Side-chain replacements in a minibinder against an OB domain-containing protein

The starting design was a minibinder of 69 residues that rested its third and fourth helices against an OB domain-containing protein, mainly along a helix near the end of the target chain. Every structure and binding outcome described here came from a predictive model, and none was measured.

Target sequence: MRAYLEGVHMNDRIFYKEKSLKEVDVEKDDRIKVLGTIVNLDYENSSFDIDDSSGRTTVIVKNSELMKGLKLGQFVRVFGRVVPYEGGFEIIADLIQDMNNLNKEILKEYLELKKSLKA

Starting binder sequence: SYIVSKKAVERFSKNDPKLRKAVDAFFKSVGGKERVDLRVLMKGLLKAVKKGKVELLDVDALVDKLLRQ

Folding the sequences together gives this model.
Amino acid sequence: MRAYLEGVHMNDRIFYKEKSLKEVDVEKDDRIKVLGTIVNLDYENSSFDIDDSSGRTTVIVKNSELMKGLKLGQFVRVFGRVVPYEGGFEIIADLIQDMNNLNKEILKEYLELKKSLKA
Amino acid sequence: SYIVSKKAVERFSKNDPKLRKAVDAFFKSVGGKERVDLRVLMKGLLKAVKKGKVELLDVDALVDKLLRQ
């Protein structure tokens, strides 16, 4: 089943590069996926901040109705596009996945195993 | 530990022949067990990715489905 969020249909072949926020290169990166915790919700600007321990940045949520389902402390994976902002970057979300029901320790271990694959 | 059933892994991989072959090879390598630790499965499937036998994107999708149960 394809994910439908922000009014965007996710093609099976659309590639999002797995990144920590510290690893994001504003000049080279376009479509990224990042895993982190919601640490600030701004309903007036339809945005939230995501923190993944390596960094913190703002995620813009184009469809403001989706803001109603987001909570402080929620563990999420954001698929989005990097845009330059004030000497750093922001993320325009294409898809926000709830990750709260997942075992964080096992997910972290999977991410570490994938890093060793690239080395 | 996080245990997943062979049936669940097979169900989530049935529509992808390359992924299903990698899943079948993994379960053969562990003696046809009906349950396995998800971490052991992840390591086995990532080895198959490194060998070019299955795509990382498809293993990611399978792991995501197993983690969401």
């Amino acid at each position: 089943m394809r994910a439908y969020l922000e009014g965007v249909h996710m093609n099976d072949r659309i590639f999002y590069k797995e990144k920590s926020l510290k690893e994001v290169d504003v000049e080279k990166d376009d479509r990224i996926k990042v895993l982190g915790t919601i640490v600030n919700l701004d309903y007036e600007n339809s945005s939230f901040d995501i923190d993944d321990s390596s960094g913190r940045t703002t995620v813009i949520v184009k469809n403001s109705e989706l803001m109603k389902g987001l909570k402080l402390g929620q563990f999420v994976r954001v698929f989005g596009r990097v845009v330059p902002y004030e000497g750093g970057f922001e993320i325009i979300a294409d898809l926000i996945q709830d990750m709260n029901n997942l075992n964080k320790e096992i997910l972290k271990e999977y991410l570490e195993l994938k890093k060793s694959l690239k080395a | 530990s996080y245990i997943v059933s062979k049936k669940a892994v097979e169900r989530f991989s049935k529509n992808d022949p390359k992924l299903r072959k990698a899943v079948d090879a993994f379960f053969k390598s562990v003696g046809g067990k009906e349950r396995v630790d998800l971490r052991v499965l992840m390591k086995g499937l990532l080895k198959a990715v490194k060998k070019g036998k299955v795509e990382l994107l498809d293993v990611d999708a399978l792991v995501d489905k197993l983690l969401r149960q």

From the binder's third helix, Met42, Lys43, Leu46, Val49 and Lys50 covered a strip formed by target Ile106, Tyr110, Leu113, Lys114 and Leu117, while Arg39 met target Glu109. On the fourth helix, Leu56 lay against target Lys114, Val63 against target Tyr110, and Leu67 against target Leu102 and Ile106. Binder Asp60 formed salt bridges with target Lys33 and Lys114 and a hydrogen bond to Tyr110, and binder Asp64 paired with target Arg77. From the binder's loops, Tyr2 touched target Ile106, and Arg68 reached target Leu102 and the backbone of Asp98. Each variant was made from the best design so far, called the incumbent.

1. Tyrosine 2 to histidine, leucine 56 to arginine and arginine 68 to glutamate were together predicted to be helpful. His2 kept the contact with target Ile106. Arg56 still lay against target Lys114, despite their like charges, and added a salt bridge to target Glu18. Glu68 stayed on target Leu102 but lost the hydrogen bond to Asp98. At target Leu117, binder Lys50 gained a hydrogen bond to the backbone while binder Val49 lost contact. No single replacement could be credited, and all three were carried forward.

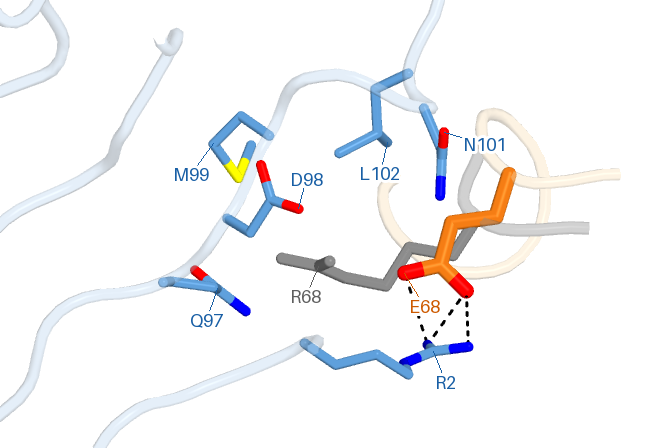
Arginine 68 to glutamate near target Asp98, Asn101 and Leu102, with the old side chain in gray, the new one in orange and target residues in blue. The close-ups each come from a single predicted structure, whose polar contacts are dashed; the text counts only contacts that most of the models share.

2. Lysine 43 to tryptophan, in the third helix, was strongly disfavored by the calculation. The lysine had lain against target Leu113, whereas the variant could not be placed reliably on the target. A rigid double ring may not have fitted where a slender, flexible chain did.

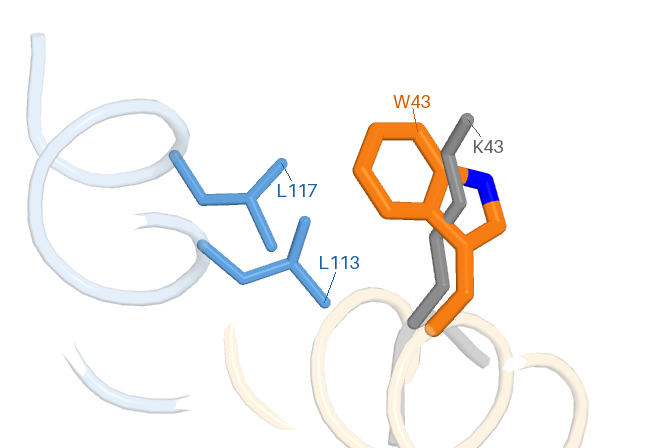
Lysine 43 to tryptophan, with target Leu113 and Leu117.

3. Leucine 38 to isoleucine, also in the third helix, was predicted to stabilize the complex. Leucine had only grazed target Ile106, but isoleucine packed against it, suggesting that branching nearer the backbone suited this hydrophobic spot. Elsewhere, binder Asp64 gained contact with target Leu102, and binder Asp60 lost its salt bridge to target Lys33. This variant became the incumbent.

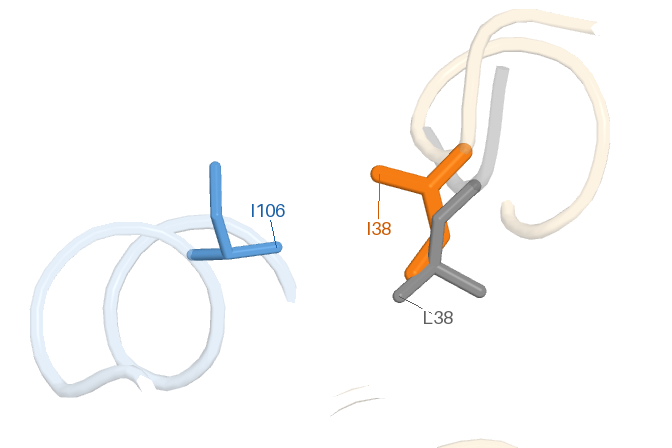
Leucine 38 to isoleucine beside target Ile106.

4. Aspartate 64 to valine, in the fourth helix, was predicted to be very harmful. Aspartate had paired with target Arg77 and touched Leu102, and with valine no dependable binding arrangement emerged. Removing the arginine's charged partner was a likely cause.

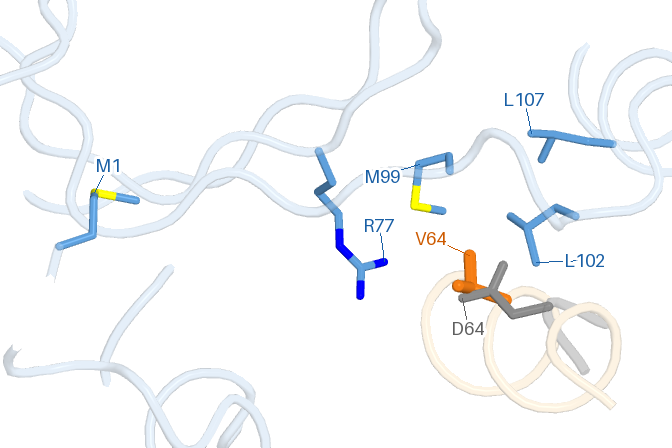
Aspartate 64 to valine, with target Arg77, Met99 and Leu102.

5. Glutamate 34 to lysine, in a loop, was predicted to be harmless but brought no gain, so the incumbent stayed. Neither side chain kept in contact with the target, which probably explained why a full reversal of charge was tolerated.

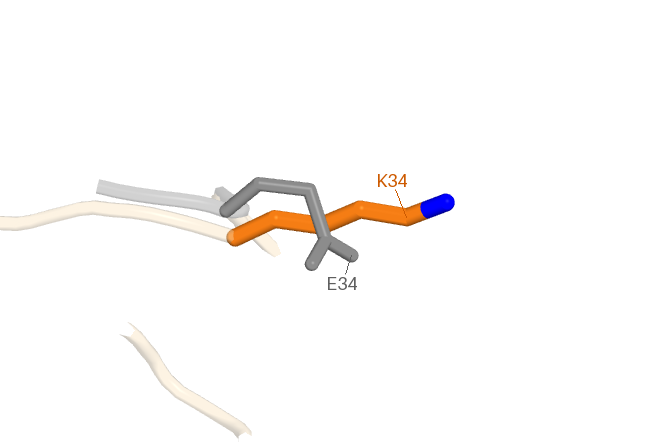
Glutamate 34 to lysine, with no target residue near enough to draw.

6. Methionine 42 to aspartate, leucine 46 to phenylalanine and aspartate 58 to glutamate were jointly predicted to destabilize the complex severely. In the third helix, Met42 had covered target Ile106 and Tyr110, and Leu46 had nestled among target Tyr110, Leu113, Lys114, Leu117 and Ala119. Asp58, in the fourth, had only brushed target Arg13. The variant had no trustworthy placement. A charge on a hydrophobic patch and a ring in a snug site were both plausible causes, but the effects of the three replacements could not be separated.

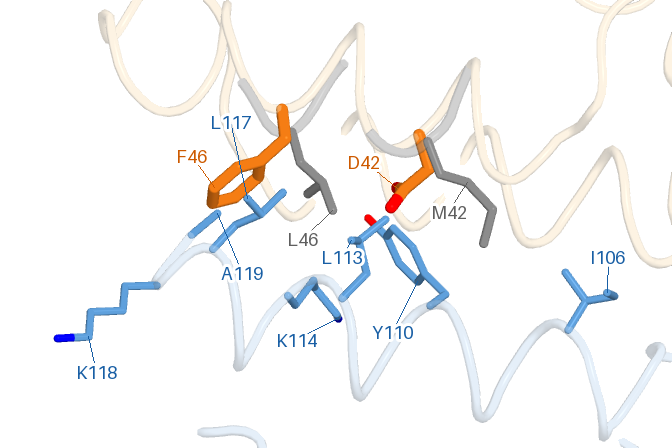
Leucine 46 to phenylalanine and methionine 42 to aspartate, overlaid on the incumbent's pose, with target Ile106, Tyr110, Leu113 and Leu117.

7. Leucine 46 to phenylalanine, made alone, was heavily disfavored by the calculation. Leucine's broad contact, stretching from target Tyr110 to Ala119, gave way to an uncertain docking. This replacement was therefore enough to do the damage without the other two. Since both side chains are hydrophobic, the difficulty probably lay in size and shape.

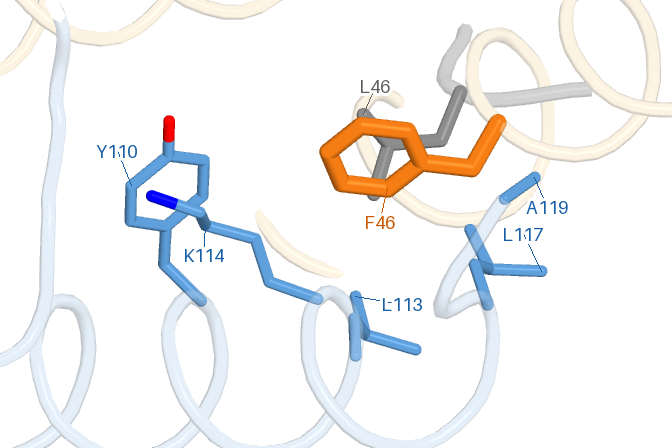
Leucine 46 to phenylalanine among target Tyr110, Leu113, Lys114, Leu117 and Ala119.

8. The combination of leucine 46 to phenylalanine, valine 59 to glutamine and leucine 67 to alanine was predicted to be very harmful. Of leucine's former target neighbors, Phe46 retained only Leu117. In the fourth helix, Gln59 skimmed target Tyr110 as valine had. Ala67 kept a backbone hydrogen bond with target Asn103 and contact with Ile106 and Leu107, but no longer reached Leu102. Also lost were the links from binder Arg39, Met42 and Lys50 to target Glu109, Ile106 and Leu117, respectively. Because Phe46 was damaging alone, the cost of the other replacements remained unknown.

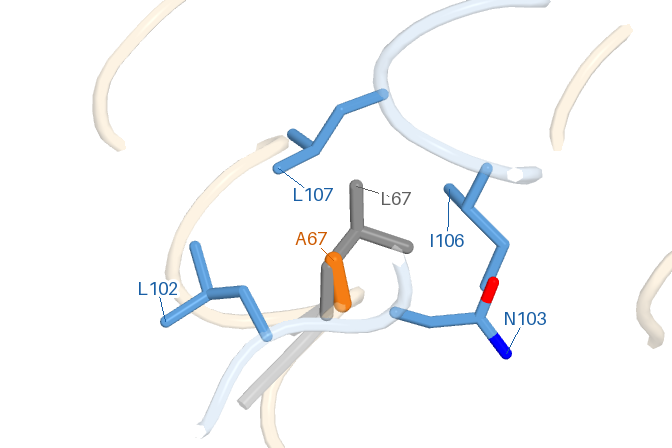
Leucine 67 to alanine, with target Leu102, Asn103, Ile106 and Leu107.

9. Leucine 46 to tyrosine was predicted to destabilize the complex greatly. Where leucine had fitted along the target helix, tyrosine left the model without a convincing complex. Its agreement with phenylalanine suggested that this site accommodated a branched aliphatic chain much better than a flat aromatic ring.

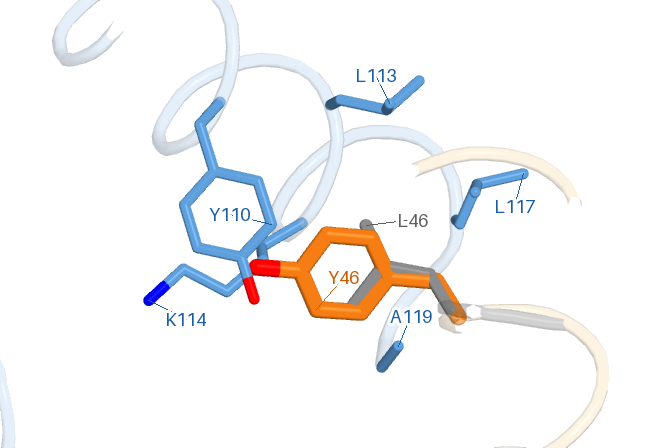
Leucine 46 to tyrosine, overlaid on the incumbent's pose, with target Tyr110, Leu113, Lys114 and Leu117.

10. Aspartate 58 to serine, in the fourth helix, was strongly disfavored by the calculation. The aspartate had made only glancing contact with target Arg13, yet the variant could not be docked with confidence. The contacts did not explain so large an effect.

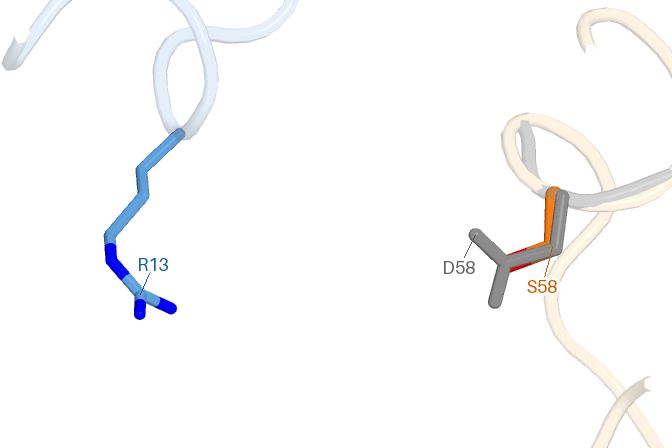
Aspartate 58 to serine near target Arg13.

11. For aspartate 64 to alanine, the predicted effect was very harmful. Alanine could not reproduce the salt bridge to target Arg77, and the binder's position became uncertain. As alanine is small and well suited to helices, the result pointed toward the missing charge, more than valine's branched shape, as the shared problem.

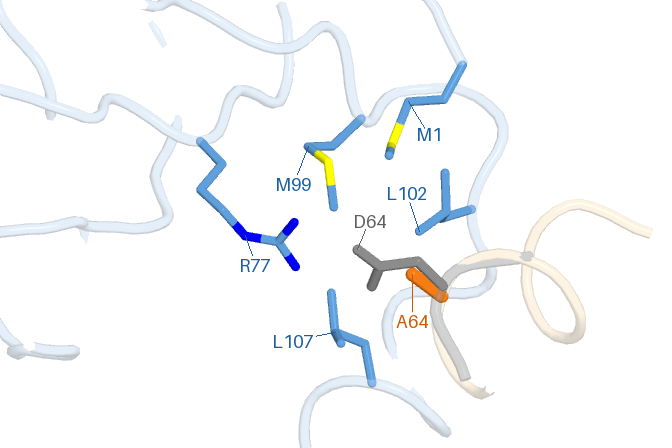
Aspartate 64 to alanine, overlaid on the incumbent's pose, with target Arg77, Met99 and Leu102.

12. Leucine 57 to tryptophan, in the fourth helix, was neither favored nor disfavored by the calculation, and it was not kept. Leucine had scarcely reached target Lys33, and tryptophan made no lasting contact. Bulk was presumably tolerated because this position lay at the margin of the interface.

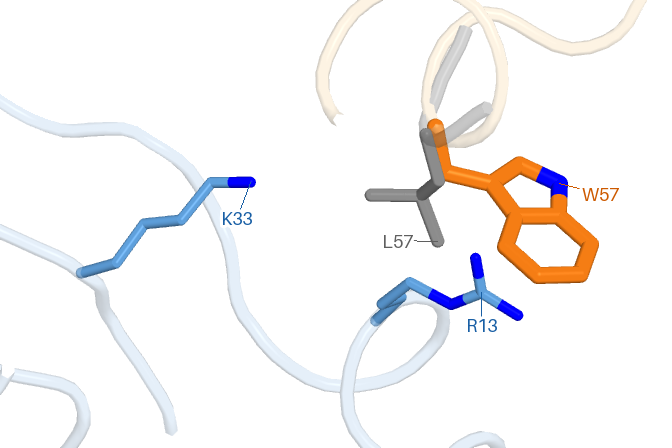
Leucine 57 to tryptophan, with target Arg13 and Lys33.

13. Aspartate 64 to glutamine was predicted to destabilize the complex sharply. In place of the arrangement that held aspartate against target Arg77 and Leu102, no reliable one appeared. Glutamine can form hydrogen bonds but carries no charge, so polarity alone seemed insufficient here.

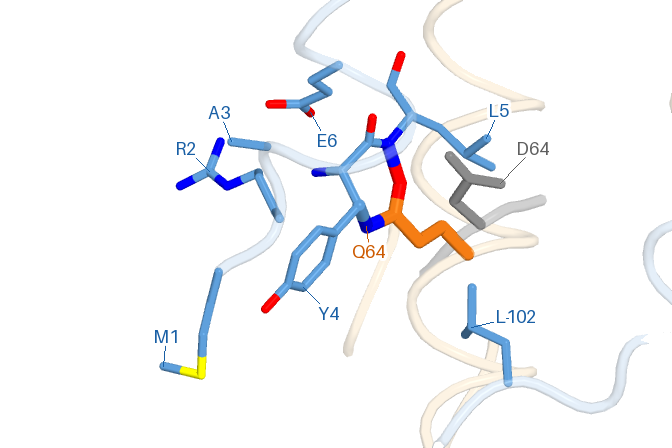
Aspartate 64 to glutamine, with target Met1 through Glu6 and Leu102.

14. Arginine 56 to tryptophan, in the fourth helix, was predicted to be harmful. In the incumbent, the arginine lay along target Lys114 and donated a hydrogen bond to the backbone of Ala119. Tryptophan rested on target Lys114 and Lys118 without that bond. Binder Leu46 also lost touch with target Ala119, although binder Lys50 gained packing against target Leu117. The new packing and the relief from like charges apparently did not repay the looser hold on the end of the target chain.

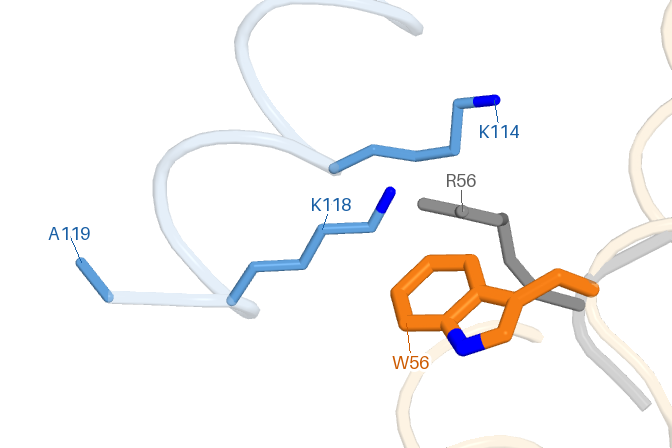
Arginine 56 to tryptophan beside target Lys114, Lys118 and Ala119.

15. Leucine 67 to histidine, in the fourth helix, was heavily disfavored by the calculation. Histidine still touched target Leu102, Ile106 and Leu107, but the backbone hydrogen bond with target Asn103 disappeared, and binder His2 and Met42 both came away from target Ile106. A polar ring in this hydrophobic cluster may have shifted the binder enough to loosen other contacts.

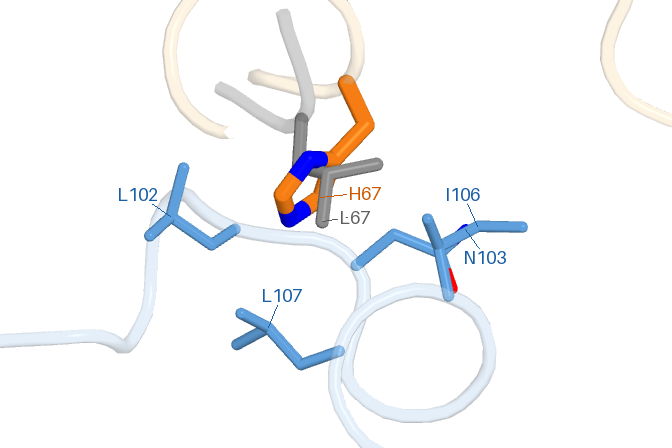
Leucine 67 to histidine among target Leu102, Asn103, Ile106 and Leu107.

16. Aspartate 64 to glutamate was predicted to be helpful, and it entered the incumbent. Like aspartate, glutamate formed a salt bridge with target Arg77 and lay against Leu102. Set beside valine, alanine and glutamine, it supported a need for negative charge. The unchanged partners did not explain the gain, though glutamate's longer reach or greater preference for helices may have contributed.

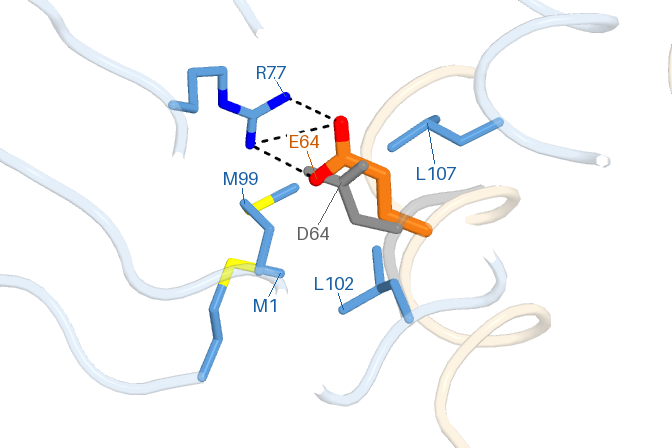
Aspartate 64 to glutamate, with target Arg77, Met99 and Leu102.

17. Histidine 2 to leucine, isoleucine 38 to glutamate and glutamate 68 to phenylalanine, made together, were predicted to be very harmful. Binder His2 and Ile38 had both rested on target Ile106, and binder Glu68 on target Leu102, but the variant found no credible placement. A carboxylate at position 38 facing hydrophobic target Ile106 was a reasonable suspect, although no variant isolated it.

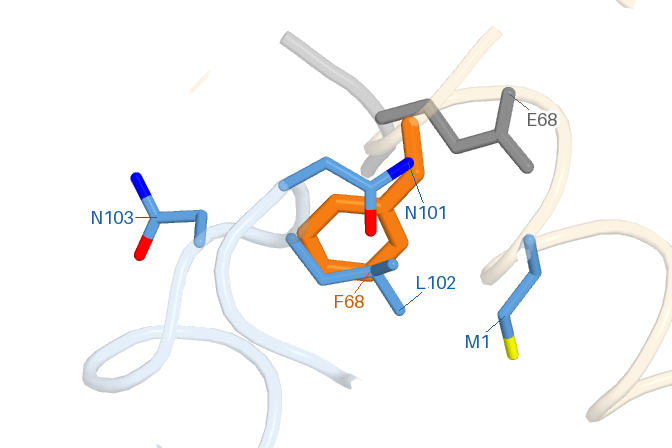
Glutamate 68 to phenylalanine, overlaid on the incumbent's pose, with target Asn101, Leu102 and Asn103.

18. Aspartate 16 to asparagine, in a loop, was predicted to be neutral and was not adopted. Neither residue engaged the target steadily, so removing the charge presumably cost the interface little.

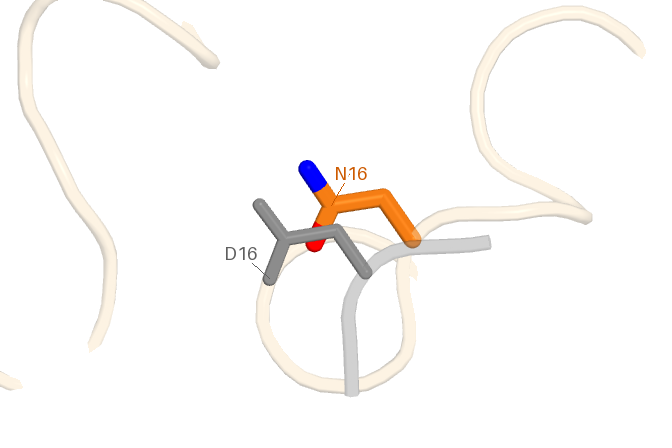
Aspartate 16 to asparagine, with no target residue close enough to show.

19. Isoleucine 3 to tyrosine in the first strand, arginine 11 to lysine in the first helix and glycine 32 to asparagine in a loop were together predicted to be harmless. None of these positions held a persistent target contact before or after. Binder Met42 gained contact with target Leu113, but without a clear benefit, and the incumbent stood.

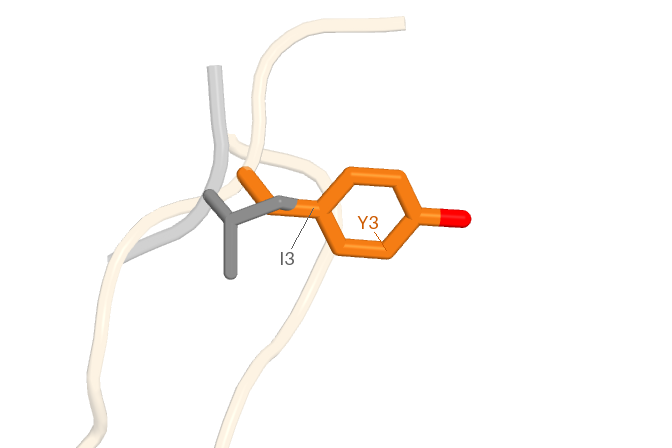
Isoleucine 3 to tyrosine, with no target residue near enough to appear.

The best design overall was variant 16, which the calculation favored far above the start. It carried tyrosine 2 to histidine, leucine 38 to isoleucine, leucine 56 to arginine, aspartate 64 to glutamate and arginine 68 to glutamate.

Final binder sequence: SHIVSKKAVERFSKNDPKLRKAVDAFFKSVGGKERVDIRVLMKGLLKAVKKGKVERLDVDALVEKLLEQ

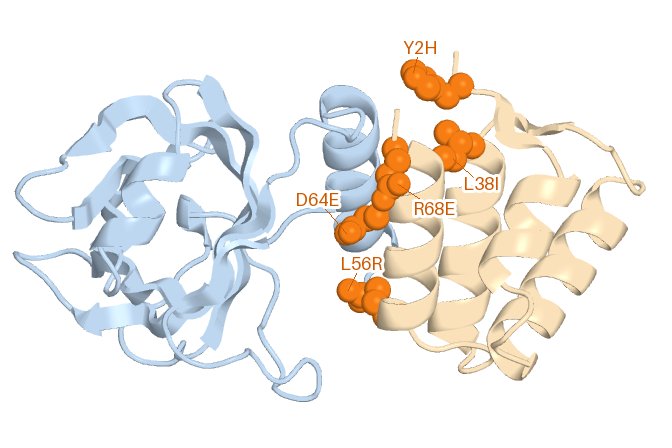
The whole final complex, with the target in pale blue, the binder in pale orange and the side chains that differ from the start as orange spheres.

Against this target, the predictions favored a closely fitted hydrophobic face bordered by polar contacts. That meant leucine at binder position 46 against target Tyr110, Leu113 and Leu117, leucine at 67 against target Ile106 and Leu107, and isoleucine at 38 against target Ile106. Position 64 called for a negative charge opposite target Arg77, preferably glutamate. At 56, arginine, which bonded to the target backbone at Ala119, was preferred to tryptophan. Binder Met42 and Val63 completed the face, and binder Arg39 and Asp60 paired with target Glu109 and Lys114, though none of these four was replaced on its own.

The predictions argued against aromatic rings at binder position 46, tryptophan in place of Lys43, histidine at 67, uncharged residues at 64 and, for unclear reasons, serine in place of Asp58. Acidic residues at 38 and 42 were suspect, but only on evidence from combined replacements. Replacements at positions with no target contact made little predicted difference.